# Nanobody mutations at a surface of the bacterial toxin RelE

The nanobody studied here covers a mixed surface on RelE, the toxin of a bacterial addiction module. The patch comprises a short stretch of strand, the loop that follows it, and helical segments in which lysine and arginine side chains lie among hydrophobic ones. None of these binders has been made or assayed, and every structure and binding effect described is computed.

Target sequence: MKVIKILPVRFYQEESGAIPVLKWLRELSKEDRKIIGDDIKVVQKDWSVGIGTSLVKSLGKSLWEVRSRLDNRIARILFCIESGEIILLHGFIKKTQKTPIQEIDLAIKRMKNYKRIL

Starting nanobody sequence: DVQLVESGGGLVQAGGSLRLSCAASGFIFEDDSVYWGRQAPGKGREWVSGIIGGFDSTAYASSVKGRFTISRDNAKNTLYLQMNNLKPEDTALYYCVKDKDDGYSFFYLDGADDYWGQGTQVTVSS

The predicted pose of the binder on its target:
């Protein structure tokens, strides 16, 4: 069986032209970016056939999170699926186990804005 | 070593079109992020459009979105920029740029240590 659909990745862009996830990634070290990129690529490849629970977590309200383990930190990239594409909405690094509500609220705001502009 | 050679610039009237090309060598073209930057007279460098290597995702500066289309031909190691509905504000020296990092290179704005070509001049007359 060869039905593996690799989902396209798009980066949310604000009306101002800013691309917050790209800006955030550029501020990280080369090593951190590679780990995060590899993990996003796993999500691209495995979404259609099921994702393991250790890498991706549902946050409810159609919002998802990729968790990338960097040395002594965890990077979290919040995304949604829209029209068969992965839309990267927000990235941050926090030590807490639970994703802070303000990060979720920002991602939801961006997701709603993305859908409105479609 | 990384080599980037731009071509296709020129003088064009507002509303016109140009297609820029960048011949690339010295790296694994399809795996790395490549982008177009530009520098208008008296202004700093500005990113224009890029392809994010590992994902093959495209991104555009808001000033060119809808008018410019980036693409690449991995068999020819060539990056393209199709520029339509050109405006005098697009007048600049256009550079092909390869991000300094190999692999999941996430270009955006600051390309100080990136590999820059010599540039090709685009001049848009009113």
């Amino acid at each position: 069986m060869k039905v593996i659909k690799i989902l396209p990745v798009r980066f949310y862009q604000e009306e101002s032209g800013a691309i917050p996830v790209l800006k955030w990634l550029r501020e990280l070290s080369k090593e951190d970016r590679k780990i995060i990129g590899d993990d996003i690529k796993v999500v691209q490849k495995d979404w259609s056939v099921g994702i393991g629970t250790s890498l991706v977590k549902s946050l409810g309200k159609s919002l998802w999170e990729v968790r990338s383990r960097l040395d002594n930190r965890i990077a979290r990239i919040l995304f949604c699926i829209e029209s068969g594409e992965i839309i990267l909405l927000h990235g941050f690094i926090k030590k807490t186990q639970k994703t802070p509500i303000q990060e979720i609220d920002l991602a939801i705001k961006r997701m709603k804005n993305y859908k409105r502009i479609l | 070593d990384v080599q980037l050679v731009e071509s296709g610039g020129g003088l064009v009237q507002a509303g016109g079109s140009l297609r820029l090309s960048c011949a690339a060598s010295g790296f694994i073209f399809e795996d790395d992020s490549v982008y177009w930057g530009r520098q208008a007279p008296g202004k700093g460098r500005e990113w224009v459009s890029g392809i994010i290597g590992g994902f093959d995702s495209t991104a555009y500066a808001s000033s060119v979105k809808g008018r410019f289309t980036i693409s690449r031909d991995n068999a020819k190691n060539t990056l393209y920029l199709q520029m339509n509905n050109l405006k005098p504000e697009d007048t600049a020296l256009y550079y092909c740029v390869k991000d300094k990092d190999d692999g999941y290179s996430f270009f955006y704005l600051d390309g100080a240590d990136d590999y820059w070509g010599q540039g090709t001049q685009v001049t848009v007359s009113s």

Residues are numbered sequentially along each chain, without an antibody numbering scheme. In the starting model, the binder's CDR2 loop lies against target Val9, Phe11 and nearby helical residues, while its framework reaches target Gln13 and Ile19. CDR3 spans the helices from target Leu22 to Lys41. Each mutant is built on, and compared with, the best design so far, called the working design.

(1) The mutation p.Tyr104His changes a CDR3 tyrosine that rests on target Lys34, Gly37, Asp38 and Lys41 and hydrogen bonds to Asp38. Placed in the working design, it shifts predicted binding unfavorably and is not kept. The histidine only grazes Lys34, and binder Tyr108 loses contact with target Leu22. The smaller ring is probably too short to cover the helix and reach Asp38.

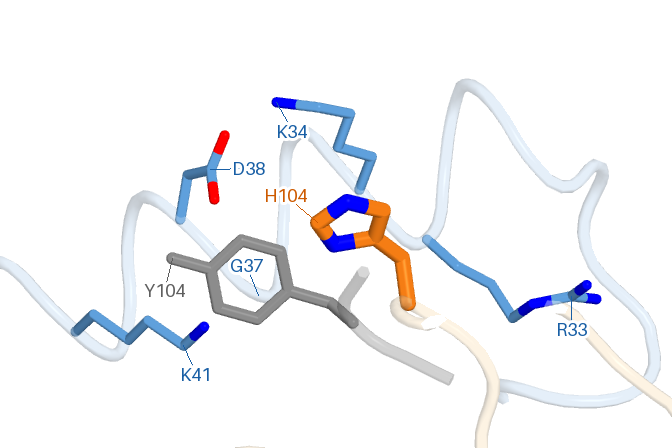
Close-up of p.Tyr104His with target Arg33, Lys34, Gly37, Asp38 and Lys41, showing the old side chain in gray, the new one in orange and target residues in blue. The close-ups each come from a single predicted structure, whose polar contacts are dashed; the text goes by what most predictions agree on, which may be fewer bonds.

(2) This mutant combines p.Tyr108Ile and p.Asp110Leu in CDR3. Tyr108 hydrogen bonds to the backbone of target Ile19 and lies against Ile19, Leu22, Lys23 and Arg26, while the backbone of Asp110 bonds to Arg26. With both mutations in place, the binder is predicted to underperform the working design, and they are dropped. The mutant cannot be placed reliably on the target. Losing the tyrosine's reach or an acidic group near a basic surface could each be responsible.

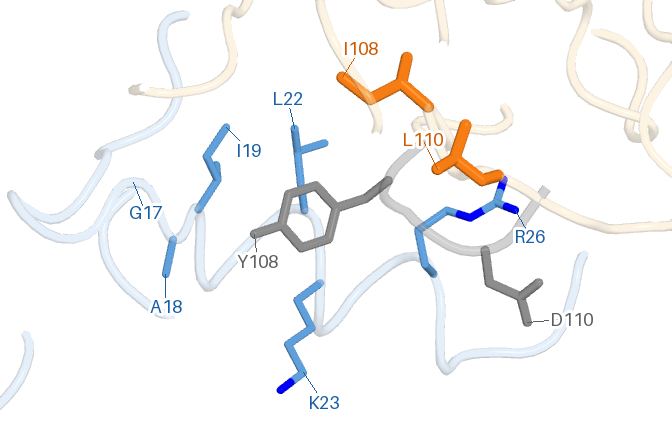
The p.Tyr108Ile and p.Asp110Leu mutant laid onto the earlier pose, with target residues including Ile19, Leu22, Lys23 and Arg26.

(3) Here p.Asp99Ile replaces a CDR3 aspartate that forms a salt bridge with target Arg26, and p.Tyr108Phe removes the hydroxyl from the tyrosine bonded to target Ile19. The pair appears strongly unfavorable to modelled binding and is discarded. No dependable binding geometry emerges. Isoleucine cannot pair with arginine, which is a plausible cause, although its effect cannot be separated from that of the missing hydroxyl.

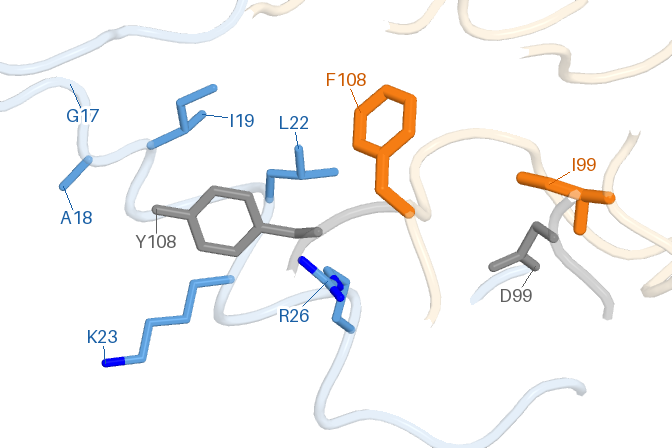
Close-up of p.Tyr108Phe and p.Asp99Ile, with target residues including Ile19, Leu22, Lys23 and Arg26.

(4) The mutation p.Phe107Asp replaces a CDR3 ring that only brushes target Leu22 and Arg26. It produces a large favorable shift in predicted binding, and the mutant becomes the working design. Asp107 settles against Arg26, binder Tyr104 gains contact with target Arg33, and binder Ser105 meets target Leu25. Binder Phe106 gives up its contacts with Leu25, Arg26 and Arg33. A small acidic residue probably suits this basic neighborhood better than an underused ring, though no salt bridge from Asp107 is seen and the rearranged loop may contribute.

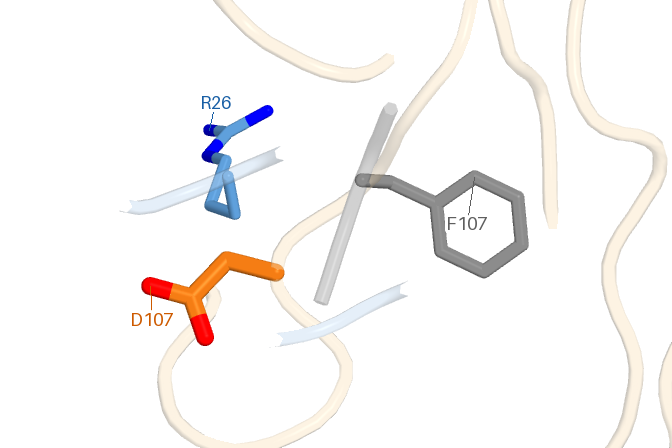
Close-up of p.Phe107Asp with target Arg26.

(5) With p.Asp107Glu, the newly introduced side chain against target Arg26 grows by one methylene. The resulting binder is expected to underperform the working design, so aspartate stays. Glu107 does form a salt bridge with Arg26, but binder Asp101 surrenders its packing and salt bridge with target Lys30 to binder Asp102. The longer side chain may disturb the loop's fit, and an added ion pair need not improve an interface as a whole.

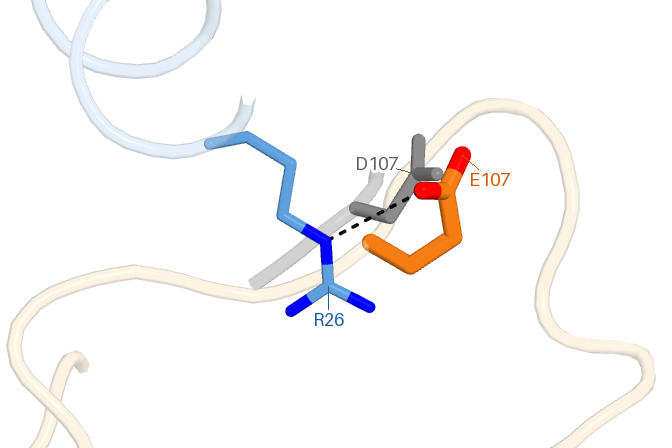
Close-up of p.Asp107Glu with target Arg26.

(6) The mutation p.Tyr104Trp enlarges the ring that now covers target Arg33, Lys34, Gly37, Asp38 and Lys41. In the calculations it seems highly unfavorable to binding, and it is set aside. The position of this mutant on the target is uncertain. The indole may be too broad for the site, and it is unlikely to present a hydrogen bond donor to Asp38 where the tyrosine does.

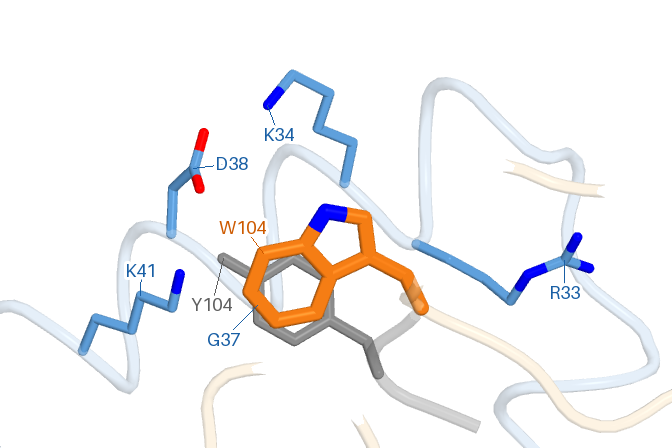
Close-up of p.Tyr104Trp with target Arg33, Lys34, Gly37, Asp38 and Lys41.

(7) This mutant pairs p.Phe55Tyr in CDR2 with p.Leu109Ile in CDR3. Phe55 sits among target Val9, Phe11, Gly37, Ile40 and Lys41, whereas Leu109 has no lasting target contact. Together they move predicted binding in an unfavorable direction and are not retained. Tyr55 keeps Phe11, Gly37 and Ile40 but loses Val9 and Lys41, and Ile109 remains out of contact. Binder Ser57 no longer packs against target Phe11, nor binder Tyr104 against Asp38 and Lys41, although binder Asp102 gains a salt bridge with target Arg33. A hydroxyl may fit poorly in this largely nonpolar site, but an indirect effect of Ile109 remains possible.

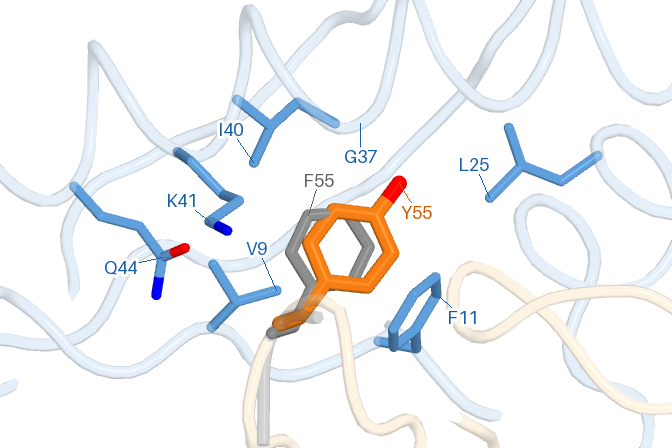
Close-up of p.Phe55Tyr, with target residues including Val9, Phe11, Gly37, Ile40 and Lys41.

(8) The mutations p.Ser57Asn and p.Asp107Phe are made together. Ser57 in CDR2 hydrogen bonds to the backbone of target Val9 and touches Phe11, while Asp107 lies against target Arg26. Carrying both, the binder falls far below the working design in the predictions, and neither is adopted. The model yields no trustworthy complex. Restoring Phe107 reverses an earlier gain and could account for much of the loss, leaving the role of asparagine unresolved.

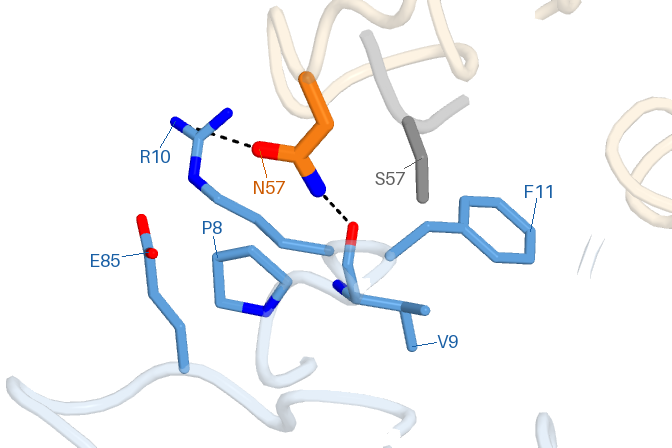
Close-up of p.Ser57Asn, with target residues including Val9, Arg10 and Phe11.

(9) Next, p.Phe106Ile and p.Tyr108Met replace two CDR3 aromatics. Phe106 contacts target Leu22, and Tyr108 contacts Ile19 and Leu22 while bonding to the Ile19 backbone. The combination appears favorable to computed binding and joins p.Phe107Asp in the working design. Ile106 only skims Leu22 and Arg26, and Met108 packs against Ile19 without the hydrogen bond. Binder Ser105 gains a hydrogen bond to target Arg26 as Asp107 loses contact with it. Slimmer side chains may let the loop settle around the arginine, but neither mutation can be credited individually.

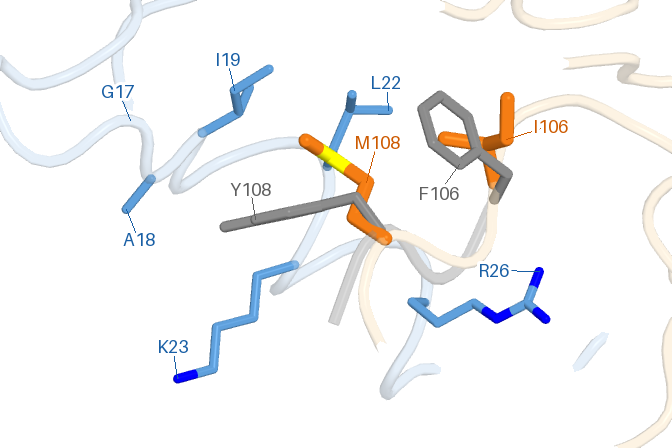
Close-up of p.Tyr108Met and p.Phe106Ile, with target residues including Ile19, Leu22, Lys23 and Arg26.

(10) The mutation p.Tyr104Phe removes only the hydroxyl from the residue that spans the target helix and bonds to Asp38. It shifts predicted binding sharply for the worse and is rejected. Phe104 contacts target Leu25, Arg33 and Gly37, having left Lys34, Asp38 and Lys41. Binder Ile106 gains packing on target Leu22, while framework Lys65 loses its hydrogen bond to target Gln13. The hydroxyl probably holds the ring in register on the helix, in keeping with the failure of histidine and tryptophan to substitute.

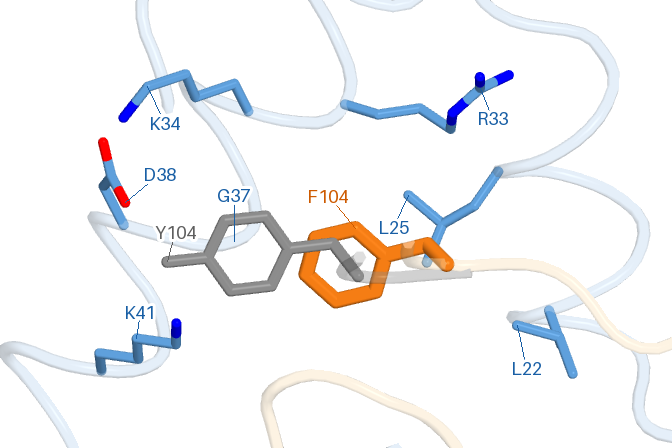
Close-up of p.Tyr104Phe, with target residues including Leu25, Arg33, Gly37, Asp38 and Lys41.

(11) Here p.Ser57Ala accompanies p.Tyr104Phe, removing the hydroxyls that bond to the target's Val9 backbone and Asp38, respectively. This binder is predicted to underperform the working design by a wide margin and is not pursued. Its pose shifts: Ala57 touches Val9 and Phe11, and Phe104 moves to Leu22, with its backbone bonded to Arg26. Binder Thr58 gains backbone hydrogen bonds with target Val9 and Phe11, but the links from binder Asp99 to Arg26, Lys65 to Gln13 and Phe55 to Lys41 disappear. Since p.Tyr104Phe alone gives a large loss, the result says little about alanine.

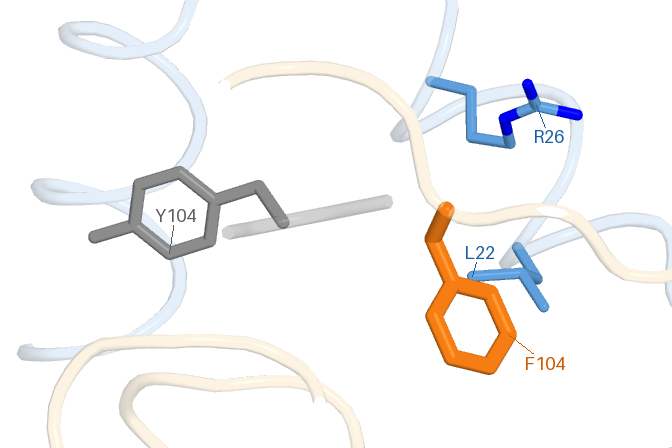
Close-up of p.Tyr104Phe with target Leu22 and Arg26, the earlier binder laid onto the new pose.

(12) The mutation p.Ile28Thr alters a CDR1 residue with no persistent target contact. It seems essentially inconsequential for predicted binding, and the working design keeps isoleucine. Thr28 likewise stays clear of the target, although binder Phe55 loses contact with target Lys41. The position probably lies too far from the interface for this change in polarity to matter.

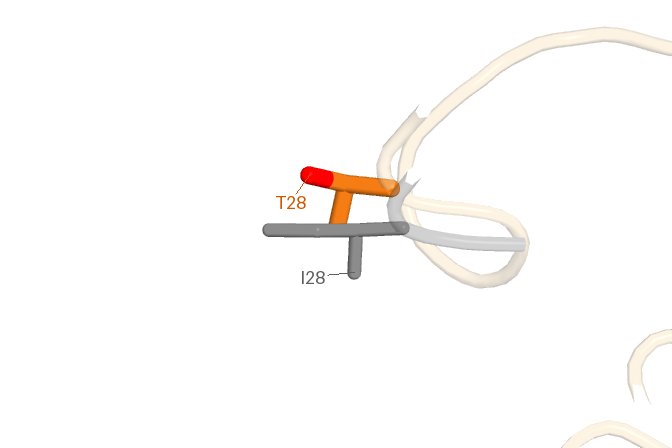
Close-up of p.Ile28Thr, with no target residue near enough to be drawn.

(13) In p.Ser57Leu, a branched hydrocarbon replaces the serine beside target Val9 and Phe11. Introduced alone, it causes a large unfavorable shift in modelled binding and is discarded. No reliable placement of the binder is found. Leucine cannot make the serine's hydrogen bond and may also crowd the target strand, an interpretation compatible with the less informative asparagine and alanine mutants.

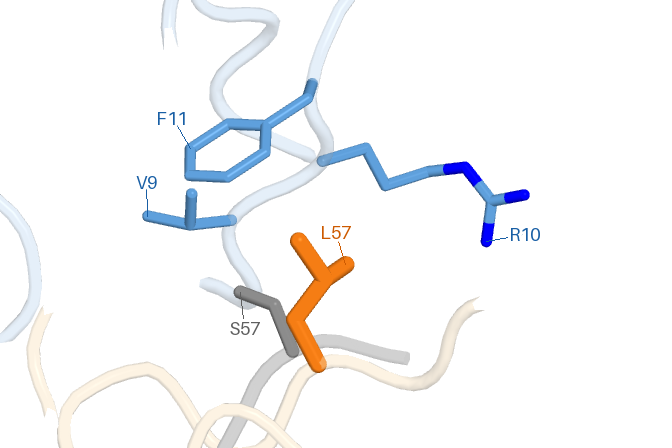
Close-up of p.Ser57Leu with target Val9, Arg10 and Phe11.

(14) The mutation p.Asp113Tyr changes a CDR3 residue that has no stable contact with the target. With it in place, the binder is computed to do much worse than the working design, so aspartate is retained. Tyr113 makes no steady contact either, yet binder Ser105 loses its bond to target Arg26 and binder Met108 leaves target Ile19. Direct contacts at position 113 do not explain this result. The aspartate may support the loop's shape or offset the target's positive charge from a distance.

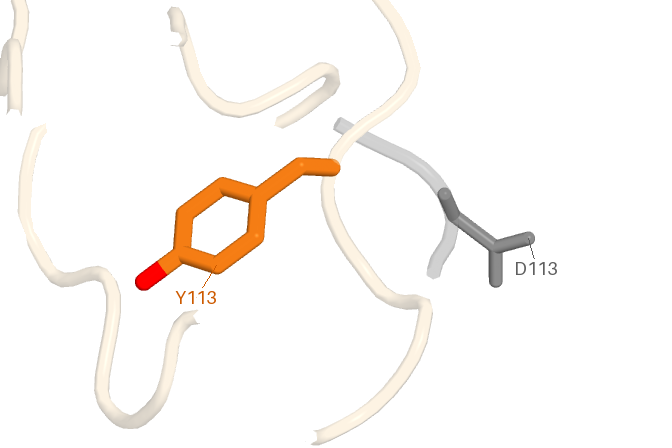
Close-up of p.Asp113Tyr, the earlier binder laid onto the new pose, with no target residue near enough to be drawn.

(15) This mutant combines p.Val34Met, at a CDR1 position without steady target contact, with p.Tyr104Phe, at the tyrosine bonded to target Asp38. The pair appears strongly unfavorable to predicted binding and is not carried forward. Met34 stays off the target, and Phe104 retains only Lys41. The backbone of binder Gly54 gains a bond to target Lys41 and binder Asp102 pairs with target Lys30, but binder Ser105 loses its bond to target Arg26. The missing hydroxyl is probably sufficient explanation, and methionine does not compensate.

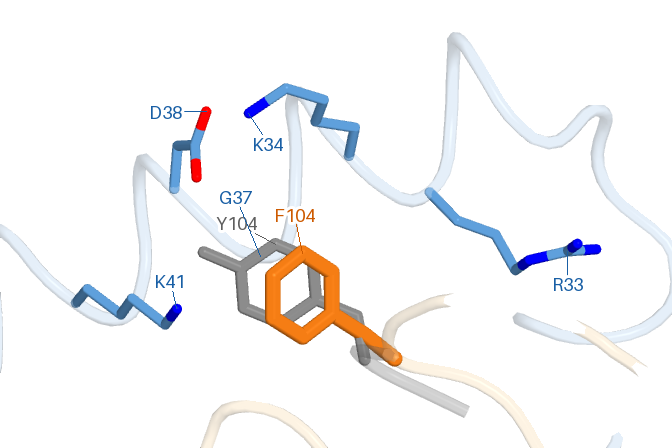
Close-up of p.Tyr104Phe with target Arg33, Lys34, Gly37, Asp38 and Lys41.

The best design overall is mutant 9, which carries p.Phe106Ile, p.Phe107Asp and p.Tyr108Met. Its predicted binding is far better than that of the starting nanobody, and its interface is modelled with confidence.

Final nanobody sequence: DVQLVESGGGLVQAGGSLRLSCAASGFIFEDDSVYWGRQAPGKGREWVSGIIGGFDSTAYASSVKGRFTISRDNAKNTLYLQMNNLKPEDTALYYCVKDKDDGYSIDMLDGADDYWGQGTQVTVSS

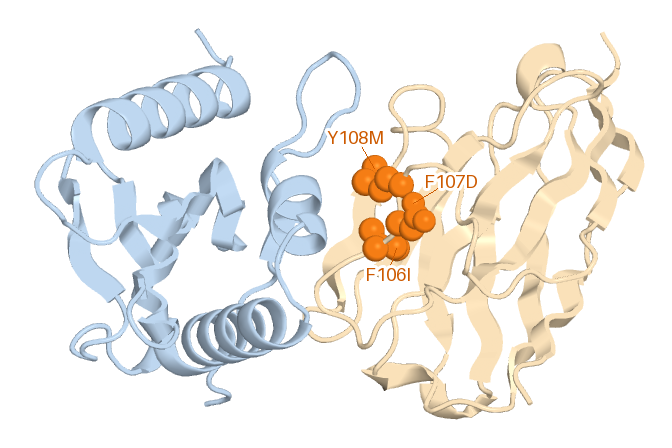
The whole final complex, with the target in pale blue, the binder in pale orange and the side chains that differ from the start as orange spheres.

Against this surface of RelE, the predictions most clearly favor tyrosine at binder position 104, where the ring covers the helix and the hydroxyl reaches target Asp38. They also favor a small hydrogen-bonding serine at 57, beside the Val9 backbone, and less conclusively phenylalanine at 55, against Phe11, Gly37, Ile40 and Lys41. Binder Ile52 on target Leu22, and framework Tyr60 and Lys65 on Gln13, contribute contacts that no mutation tests directly.

The target's basic patch is best met in these models by short acidic and polar side chains. Binder Asp99 pairs with Arg26, Asp101 pairs with Arg26, Lys30 and Arg33, and Ser105 bonds to Arg26, although binder Lys100 leaves a like charge nearby. Aspartate is preferred at 107, and isoleucine at 106 together with methionine at 108 is preferred to the original aromatics. The predictions argue against other rings at 104, bulk at 57, glutamate or phenylalanine at 107, and tyrosine in place of Asp113, even though that residue makes no steady contact with the target.